# Mutating an antibody Fv against high-potential iron-sulfur protein

Target, high-potential iron-sulfur protein from Chromatiaceae: VPANAVTESDPAAVALKYHRDAASSERVAAARPGLPPEEQHCENCQFMNPDSAAADWKGCQLFPGKLINLSGWCASWTLRAG

Starting antibody Fv: VH: EVQLVQSGAEVKKPGASVKVSCKASGYTFTDYLMYWVRQAPGQGLEWIGEIFPRFELKNFNEKFKSRATLTVDTSTSTAYLELSSLRSEDTAVYYCARGRESGYWGQGTLVTVSS VL: DIQMTQSPSSLSASVGDRVTITCKASQNVYSQLAWFQQKPGKAPKGLIRSASKLQSGVPSRFSGSGSGTDFTLTISSLQPEDFATYYCQQGYSLPFTFGQGTKVEIK

A model of the two together, with the target as the first chain:
């Protein structure tokens, strides 16, 4: 886990309901559009930045200076447009 | 199509406040960050701050934090920047933009501060 | 604050020239680097996001490369409409700072 990984207890992470493991998230109840909830991850989110310190850890526009896990999810998940 | 349309030019005296609006259309307003940037005449670009409308999450350049207020009205898809205690060095064109690495910018609002 | 330093500050070039502009960050910004074009009296226009991703509608003669601290914008064959000022901006850490700009002028 990178030293600058988002901590799930961070105020922004709590506000956005971010979880490192999307299976632990509220994505089913949220039912955000674009993909079935079970397919929604940070990896296919428009806010994810594709370069990082490690293969599974990437930047995110909603968490400046921090890294999110590609298997994660948050309440602002938005399908990455092509 | 994505459009950001800003309010008109303003002339203010030192010590006053200004409120610039940015009306968004062509996308889901609450799903994207709204950025505010300014440019003094003949100068480069300076980031002021951002707001995420869905949760009203805000981040500021510390330089402006005490004088800048960012708000949104989701019913009209409009973002607002208010800058108080204006000084002559606040004379600039103020821009809104959608998202951090944005391809979509408002047309700019000239704010002139003169005595 | 992360300082963004562009080189050169200005350049003169002819139509058809290959133009290279560099941007150096004082700290690692990963690939969270954008390039913008601005013409006098106009709002900036996004060219490149995430260091290398072309924005929609931007001609393929523009390309971006780099990661970490060293980034390059390249115009492979300069066109008359490319005479403008170019800015980089890091999007990694608050405040999201811009480079000082590079003015590209016709020779």
């Amino acid at each position: 886990v990178p030293a600058n990984a988002v901590t799930e207890s961070d105020p922004a992470a709590v506000a956005l309901k971010y979880h490192r493991d999307a299976a632990s998230s509220e994505r089913v109840a949220a039912a955000r559009p674009g993909l079935p909830p079970e397919e929604q991850h940070c990896e296919n989110c428009q806010f994810m930045n594709p370069d990082s310190a490690a293969a599974d850890w990437k930047g995110c526009q909603l968490f400046p200076g921090k890294l999110i896990n590609l298997s994660g999810w948050c309440a602002s998940w938005t399908l990455r447009a092509g | 199509e994505v459009q950001l349309v800003q309010s008109g030019a303003e002339v203010k005296k030192p010590g006053a406040s200004v409120k610039v609006s940015c009306k968004a259309s062509g996308y889901t307003f609450t799903d994207y960050l709204m950025y505010w940037v300014r440019q003094a005449p003949g100068q480069g670009l300076e980031w002021i701050g951002e707001i995420f409308p869905r949760f009203e999450l805000k981040n500021f350049n510390e330089k402006f934090k005490s004088r800048a207020t960012l708000t949104v009205d989701t019913s009209t898809s409009t973002a607002y920047l208010e800058l108080s205690s204006l000084r002559s060095e606040d004379t600039a064109v103020y821009y809104c933009a959608r998202g951090r690495e944005s391809g979509y910018w408002g047309q700019g609002t000239l704010v002139t501060v003169s005595s | 604050d992360i300082q963004m330093t562009q080189s050169p500050s200005s350049l003169s070039a002819s139509v058809g020239d290959r133009v290279t502009i560099t941007c150096k960050a004082s700290q690692n910004v990963y690939s969270q680097l954008a390039w913008f074009q601005q013409k006098p009296g106009k709002a900036p226009k996004g060219l490149i996001r995430s260091a290398s991703k072309l924005q929609s509608g931007v001609p393929s003669r523009f390309s971006g490369s780099g990661s970490g601290t060293d980034f390059t914008l390249t115009i492979s064959s300069l066109q008359p409409e490319d005479f403008a000022t170019y800015y980089c901006q890091q999007g990694y850490s608050l405040p999201f700072t811009f480079g000082q700009g590079t003015k590209v002028e016709i020779k």

Binder residues carry H: (heavy chain) or L: (light chain), target residues have no prefix, and numbering is sequential along each chain rather than by an antibody scheme. All structures and outcomes here come from computer prediction, with nothing measured at the bench.

The site is mostly loops. In the starting model, the heavy chain covers a largely nonpolar patch of Leu16, Phe47 and Leu62, with Arg32 and Gln61 nearby. The light chain meets the polar stretch from Asn49 to Ala53 and the turn at Pro64 and Gly65. Each design is compared with the parent, meaning the best sequence so far.

## 1. L:S31R/L:Q32N

In CDR-L1, L:Ser31 rests against Asp51, and L:Gln32 hydrogen-bonds to Asn49. Predicted affinity falls sharply, and the parent stays. The model finds no reliable pose. A shorter amide may fail to reach Asn49, or arginine may crowd the loop, but the effects cannot be separated.

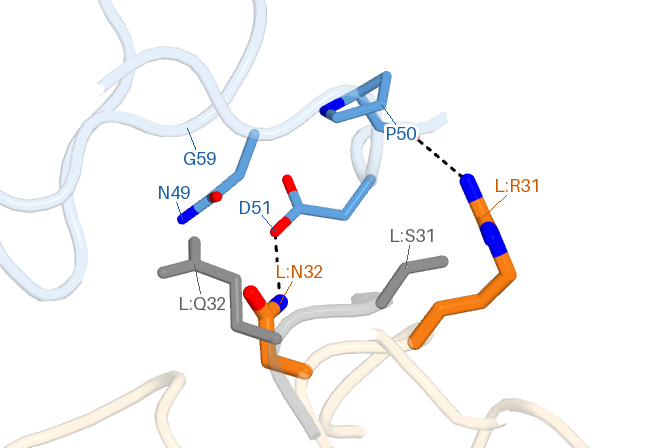
L:S31R/L:Q32N near Asn49 and Asp51, with old side chains gray, new ones orange and target residues blue. In every panel, a dashed line is a polar contact in that particular model; some don't hold up in repeat predictions, and the text doesn't count them.

## 2. H:F55Y/H:R100D

H:Phe55 in CDR-H2 lies on Leu16, while H:Arg100 in CDR-H3 lies along Gln61 and hydrogen-bonds to its backbone. The design ranks far lower and is dropped. Its placement is uncertain. Aspartate lacks arginine's reach and hydrogen-bond donors, and tyrosine brings a hydroxyl to a nonpolar contact, so either could be responsible.

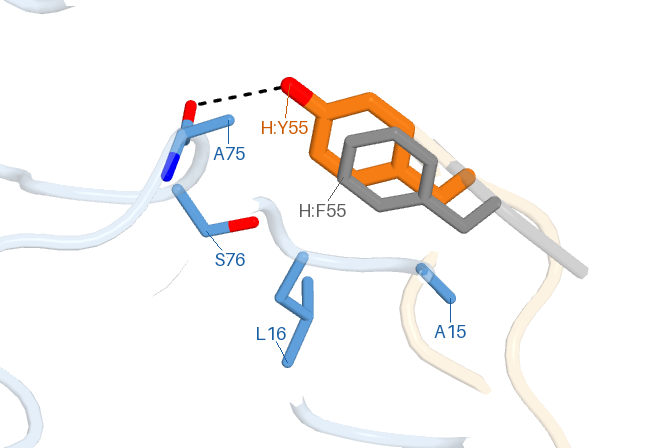
H:F55Y beside Ala15, Leu16, Ala75 and Ser76.

## 3. L:L94V

L:Leu94 in CDR-L3 only grazes Pro64. Predicted affinity is essentially unchanged, so leucine stays. Valine sits against Pro64, which suggests that either aliphatic side chain can serve here.

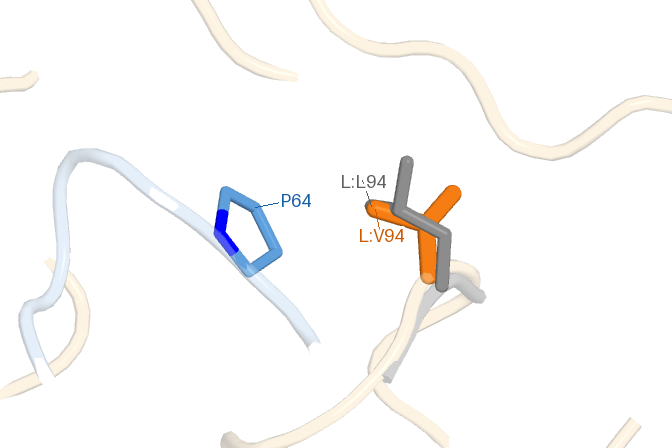
L:L94V next to Pro64.

## 4. H:D31G

H:Asp31 in CDR-H1 forms a salt bridge with Arg32. The mutation is predicted to destabilize the complex severely and is not kept. No dependable pose emerges. Glycine removes the whole side chain and frees the backbone, so the loss need not come from charge: a looser loop could also explain it.

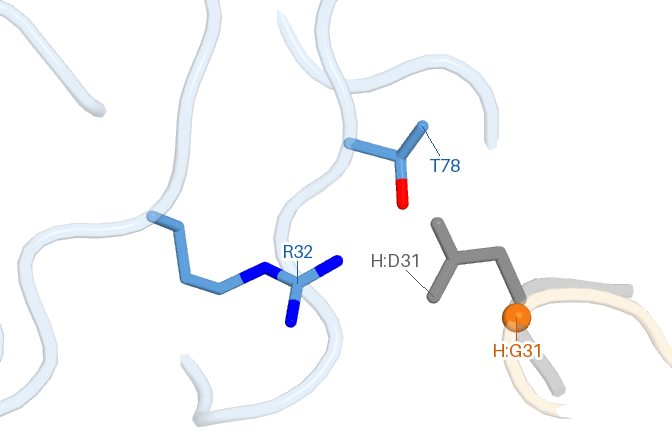
H:D31G overlaid on the parent's pose, with Arg32 and Thr78.

## 5. H:Y32D/L:Y30W

H:Tyr32 in CDR-H1 contacts Gln46, and L:Tyr30 in CDR-L1 covers Ser52 and Ala53. Predicted affinity rises, and this design becomes the parent.

L:Trp30 lies over Asp51 and Ser52, while H:Asp32 just brushes Phe47. Elsewhere, H:Phe55 picks up Ala75, and L:Arg49 is no longer close to the like-charged Arg80. The broader ring and reduced repulsion may both help, though neither mutation is tested alone.

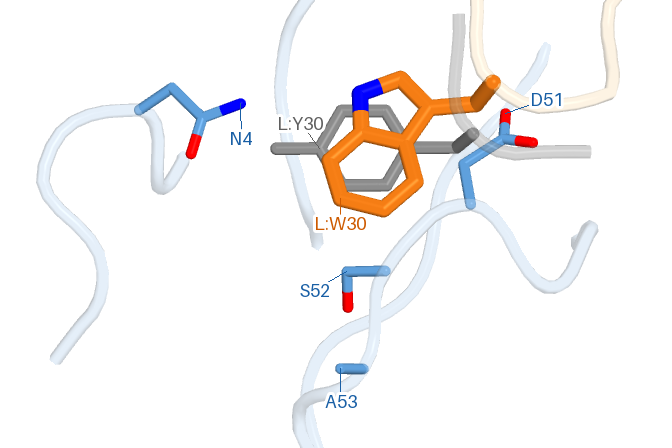
L:Y30W with Asn4, Asp51, Ser52 and Ala53.

## 6. H:L33D/H:R100T

H:Leu33 in CDR-H1 nestles against Gln61 and Leu62, and H:Arg100 now spans Gln46, Phe47 and Gln61. Predicted affinity is much lower, leaving the parent in place. The model cannot settle on a pose. Burying a carboxylate beside Leu62 is probably costly, and threonine is likely too short to cover the same surface as arginine.

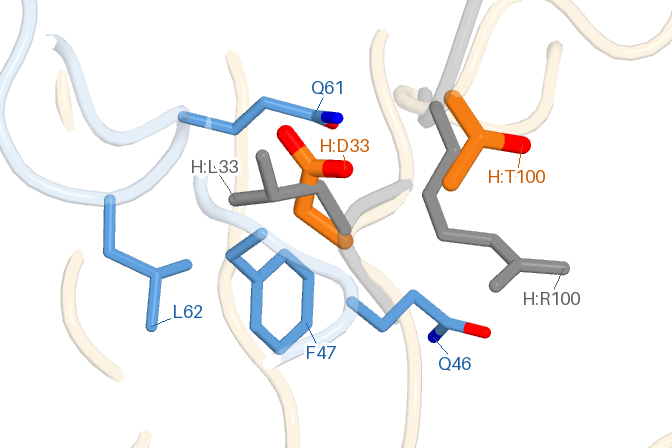
H:L33D/H:R100T overlaid on the parent's pose, with Gln46, Phe47, Gln61 and Leu62.

## 7. H:D31R/H:F55L/L:L94P

H:Asp31 pairs with Arg32, H:Phe55 touches Leu16 and Ala75, and L:Leu94 contacts Pro64. This combination ranks far below the parent and is discarded. There is no trustworthy structure to inspect. Repulsion between H:Arg31 and Arg32 is plausible, as are the loss of ring packing and a proline-induced distortion of CDR-L3.

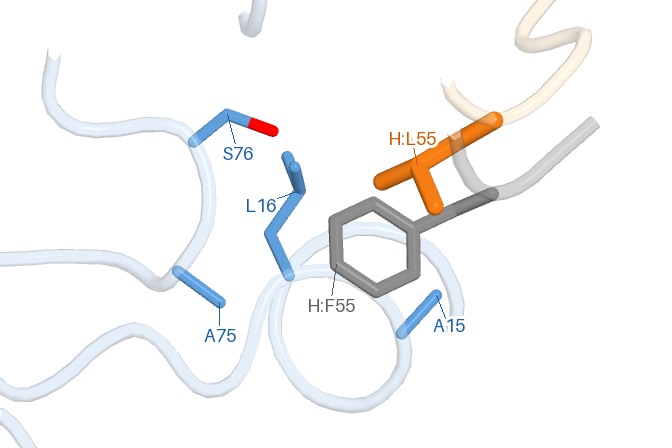
H:F55L beside Ala15, Leu16, Ala75 and Ser76.

## 8. H:L33F

H:Leu33 sits against Gln61 and Leu62. With phenylalanine, predicted affinity decreases, so leucine is retained. The ring keeps Leu62 but loses Gln61, while H:Phe55 gains Ser76. Hydrophobicity alone seems insufficient: a branched side chain probably fits this space better than a larger, flat one.

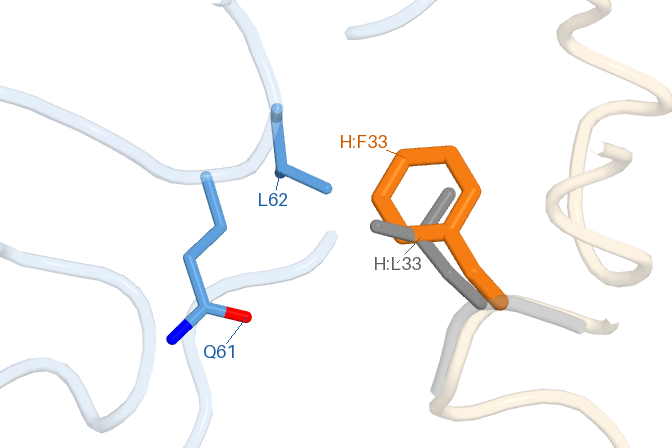
H:L33F with Gln61 and Leu62.

## 9. H:F52G/H:F55Y

In CDR-H2, H:Phe52 contacts Phe47, Leu62 and Ser76, and H:Phe55 contacts Leu16 and Ala75. Predicted affinity falls steeply, and the parent stands. The pose is unresolved. Glycine likely leaves a cavity over the nonpolar patch. H:Tyr55 also appears in design 2, but never alone, so its share is unknown.

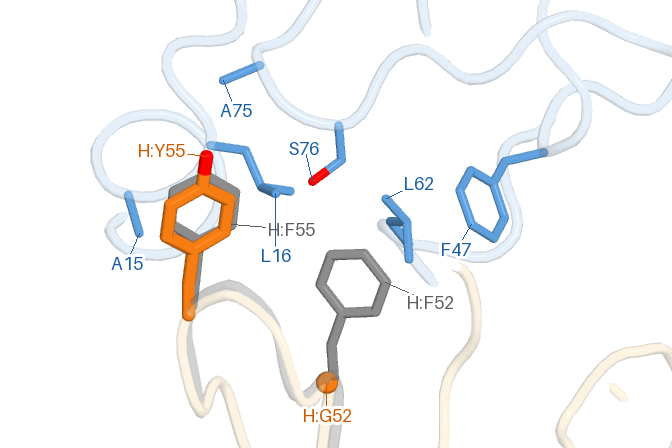
H:F52G/H:F55Y overlaid on the parent's pose, with Leu16, Phe47, Leu62, Ala75 and Ser76.

## 10. L:W30K

L:Trp30 covers Asp51 and Ser52. Lysine is predicted to destabilize the complex greatly and is rejected. No convincing pose remains, despite the possibility of pairing with Asp51. This position seems to need a broad surface, which tyrosine and tryptophan supply and a thin, flexible chain does not.

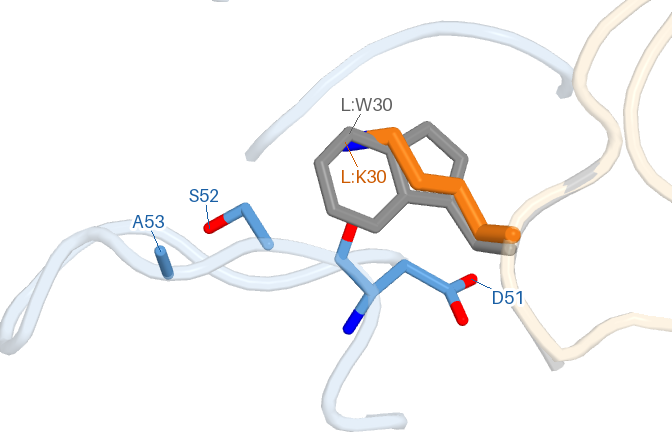
L:W30K overlaid on the parent's pose, with Asp51, Ser52 and Ala53.

## 11. H:E101R/L:Y92W/L:S93D

H:Glu101 in CDR-H3 and L:Ser93 in CDR-L3 have no consistent target contact. L:Tyr92 hydrogen-bonds to Asn4 and to the Gly65 backbone, and also rests on Gly65. Predicted affinity increases, and all three mutations pass into the new parent.

H:Arg101 hydrogen-bonds to Asn49, although it comes near the like-charged Arg80. L:Trp92 gives up Asn4 but keeps the packing and backbone-to-backbone bond with Gly65, which L:Asp93 now touches too. Glycine leaves its backbone exposed, a good surface for a flat ring. The added contacts may outweigh the losses, but the gain belongs to the set.

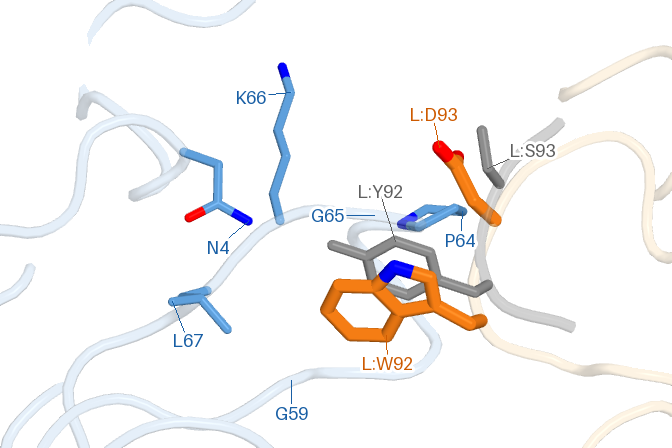
L:Y92W/L:S93D with Asn4, Pro64, Gly65 and Lys66.

## 12. H:D31L/L:D93H/L:F96I

H:Asp31 pairs with Arg32, L:Asp93 touches Gly65, and L:Phe96 in CDR-L3 lies against Pro64. The design ranks much lower and is set aside. The model cannot place it with confidence. Leucine is a poor partner for Arg32, and isoleucine removes a favorable type of ring-to-proline contact, but no single cause can be assigned.

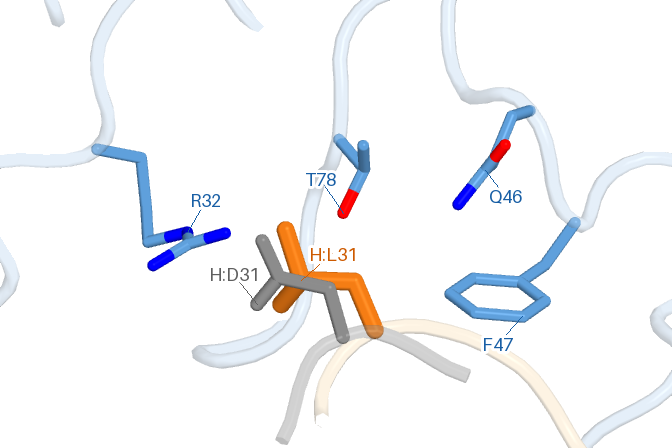
H:D31L near Arg32, Gln46, Phe47 and Thr78.

## 13. H:F52S/L:W92S

H:Phe52 reaches Leu16, Phe47, Leu62 and Ser76, while L:Trp92 covers Gly65 and bonds to it through the backbone. Predicted affinity decreases drastically, so the parent is kept. No reliable pose is found. Two small polar side chains probably leave too little nonpolar surface to bury.

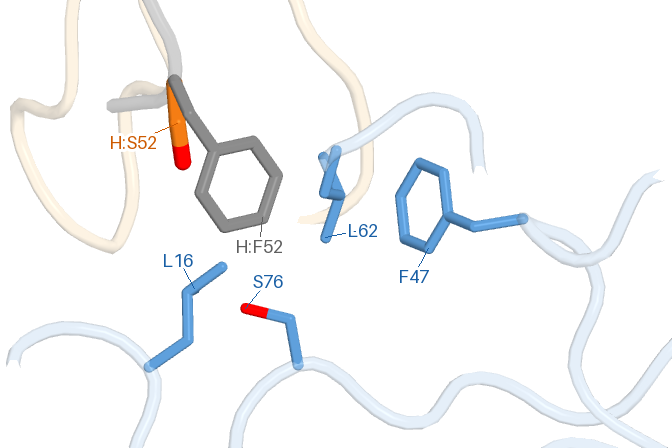
H:F52S overlaid on the parent's pose, with Leu16, Phe47, Leu62 and Ser76.

## 14. L:S31K/L:D93N

L:Ser31 touches Asp51, and L:Asp93 touches Gly65. The design ranks about level with the parent and is not adopted. L:Lys31 stays against Asp51 and adds a hydrogen bond involving backbone, while L:Asn93 keeps Gly65.

Unless the effects cancel, L:93 does not need its charge. L:31 also appears to accept a long cation, which shifts suspicion in design 1 toward L:Q32N without proving it.

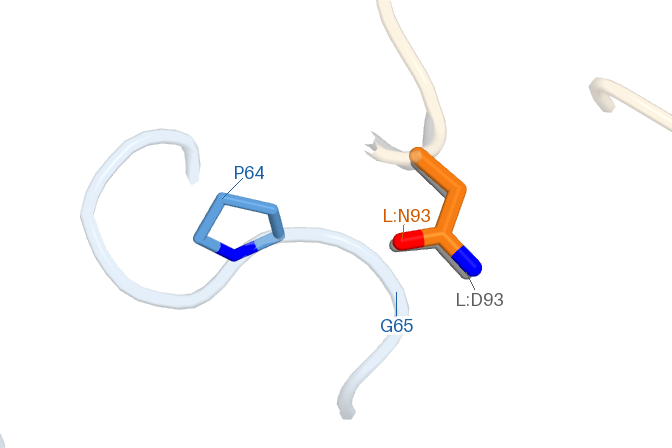
L:D93N beside Pro64 and Gly65.

## 15. H:L57F/L:W92Q/L:L94V

H:Leu57 in CDR-H2 contacts Leu16, L:Trp92 lies on Gly65, and L:Leu94 meets Pro64. Predicted affinity is lower, and the mutations are dropped.

H:Phe57 contacts Ala12 instead of Leu16. L:Gln92 keeps the backbone bond but not the packing, L:Val94 has no lasting contact, and L:Asp93 loses Gly65. Since L:L94V is neutral in design 3, the other two mutations are likelier causes.

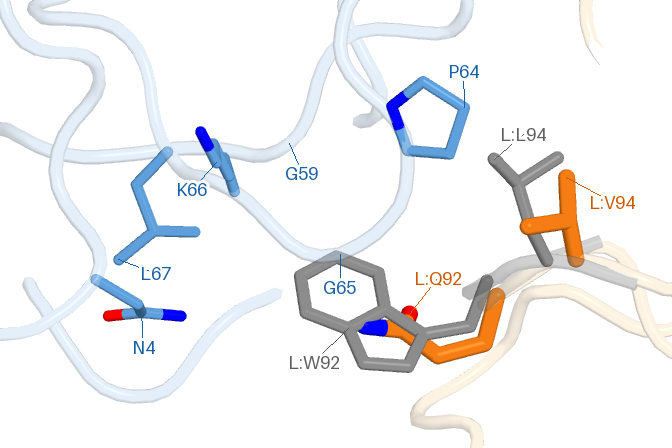
L:W92Q/L:L94V with Asn4, Pro64, Gly65 and Lys66.

## 16. H:D31S

H:Asp31 holds its salt bridge to Arg32. Predicted affinity holds roughly steady with serine, and the parent keeps aspartate. H:Ser31 only skims Phe47, while H:Arg54 gains a hydrogen bond to the Ala75 backbone, which may compensate. The salt bridge thus looks dispensable, and the glycine result in design 4 more likely reflects flexibility or the absence of a small polar side chain.

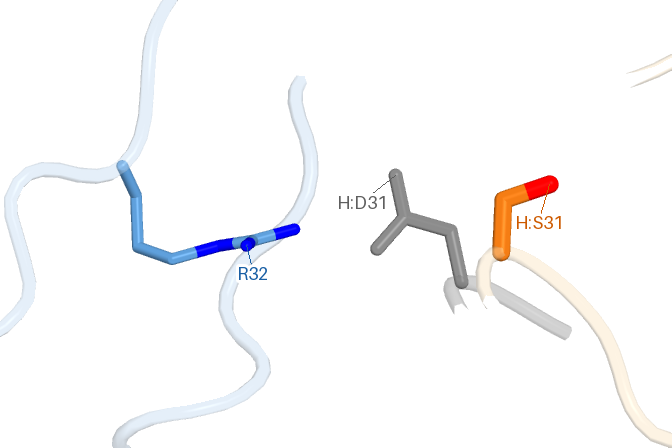
H:D31S near Arg32.

## 17. H:D31N/H:R100Y/L:F96Y

H:Asp31 pairs with Arg32, H:Arg100 spans Gln46, Phe47 and Gln61, and L:Phe96 meets Pro64. Together the mutations are predicted to destabilize the complex, and none is carried forward.

H:Asn31 makes only glancing contact with Arg32, Gln46, Phe47 and Thr78. H:Tyr100 retains just Gln61, and L:Tyr96 stays on Pro64. Given that serine is tolerated at H:31, narrower coverage at H:100 or the new hydroxyl at L:96 may matter more.

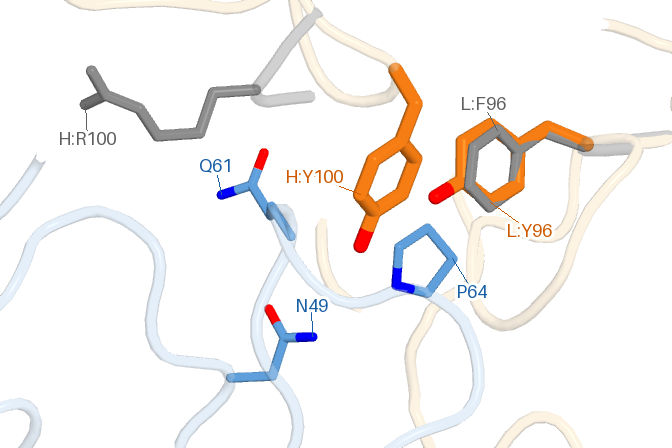
H:R100Y/L:F96Y with Asn49, Gln61 and Pro64, the parent overlaid on the new pose.

## 18. H:F52L

H:Phe52 contacts Leu16, Phe47, Leu62 and Ser76. Predicted affinity is higher with leucine, and the mutation is kept. H:Leu52 touches only Leu62, so the contacts do not explain the gain. A smaller hydrophobe may let its neighbors settle more comfortably while still filling space that glycine or serine would leave empty.

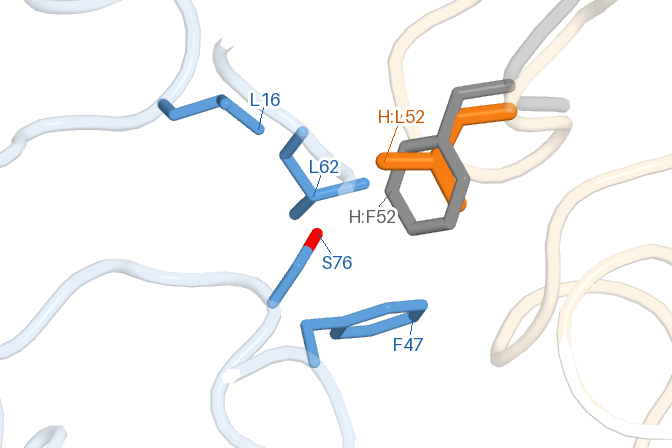
H:F52L with Leu16, Phe47, Leu62 and Ser76.

## The resulting design

Design 18 is the best overall: VH: EVQLVQSGAEVKKPGASVKVSCKASGYTFTDDLMYWVRQAPGQGLEWIGEILPRFELKNFNEKFKSRATLTVDTSTSTAYLELSSLRSEDTAVYYCARGRRSGYWGQGTLVTVSS VL: DIQMTQSPSSLSASVGDRVTITCKASQNVWSQLAWFQQKPGKAPKGLIRSASKLQSGVPSRFSGSGSGTDFTLTISSLQPEDFATYYCQQGWDLPFTFGQGTKVEIK

It carries H:Y32D/H:F52L/H:E101R/L:Y30W/L:Y92W/L:S93D and ranks far higher than the start, with moderate confidence in its modelled interface. H:Asp32 and H:Arg101 make no steady target contact in this model, so their roles remain uncertain.

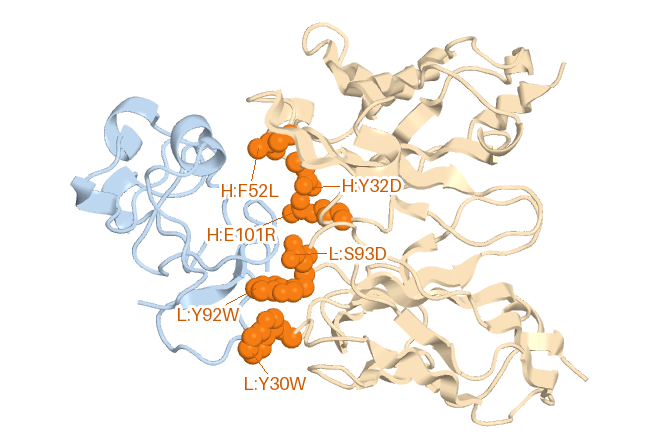
The final complex, with the target pale blue, the binder pale orange and side chains that differ from the start as orange spheres.

## What this target wants

On the heavy chain, the predictions favor well-fitted hydrophobes. Leucine outranks phenylalanine at both H:33 and H:52, against the patch around Leu62. H:Phe55 and H:Leu57 cover Leu16, and the long H:Arg100 lies along Gln61, although these three are only ever changed alongside other positions. H:31 suits a small polar residue, aspartate or serine.

On the light chain, the predictions favor broad rings against the target's loops: tryptophan at L:30 over Ser52, tryptophan at L:92 over Gly65, and phenylalanine at L:96 against Pro64. L:Gln32 is worth keeping for its hydrogen bonds to Asn49 and Asp51. There appears to be more freedom at L:31 (serine or lysine), L:93 (aspartate or asparagine) and L:94 (leucine or valine).

The clearest things to avoid are glycine at H:31, lysine at L:30 and phenylalanine at H:33. Combined mutations also argue, less directly, against a charge at H:33, very small residues at H:52 or L:92, short ones at H:100, and arginine or leucine at H:31. Throughout, the predictions appear to reward shape and fit more than added charge pairs or extra contacts.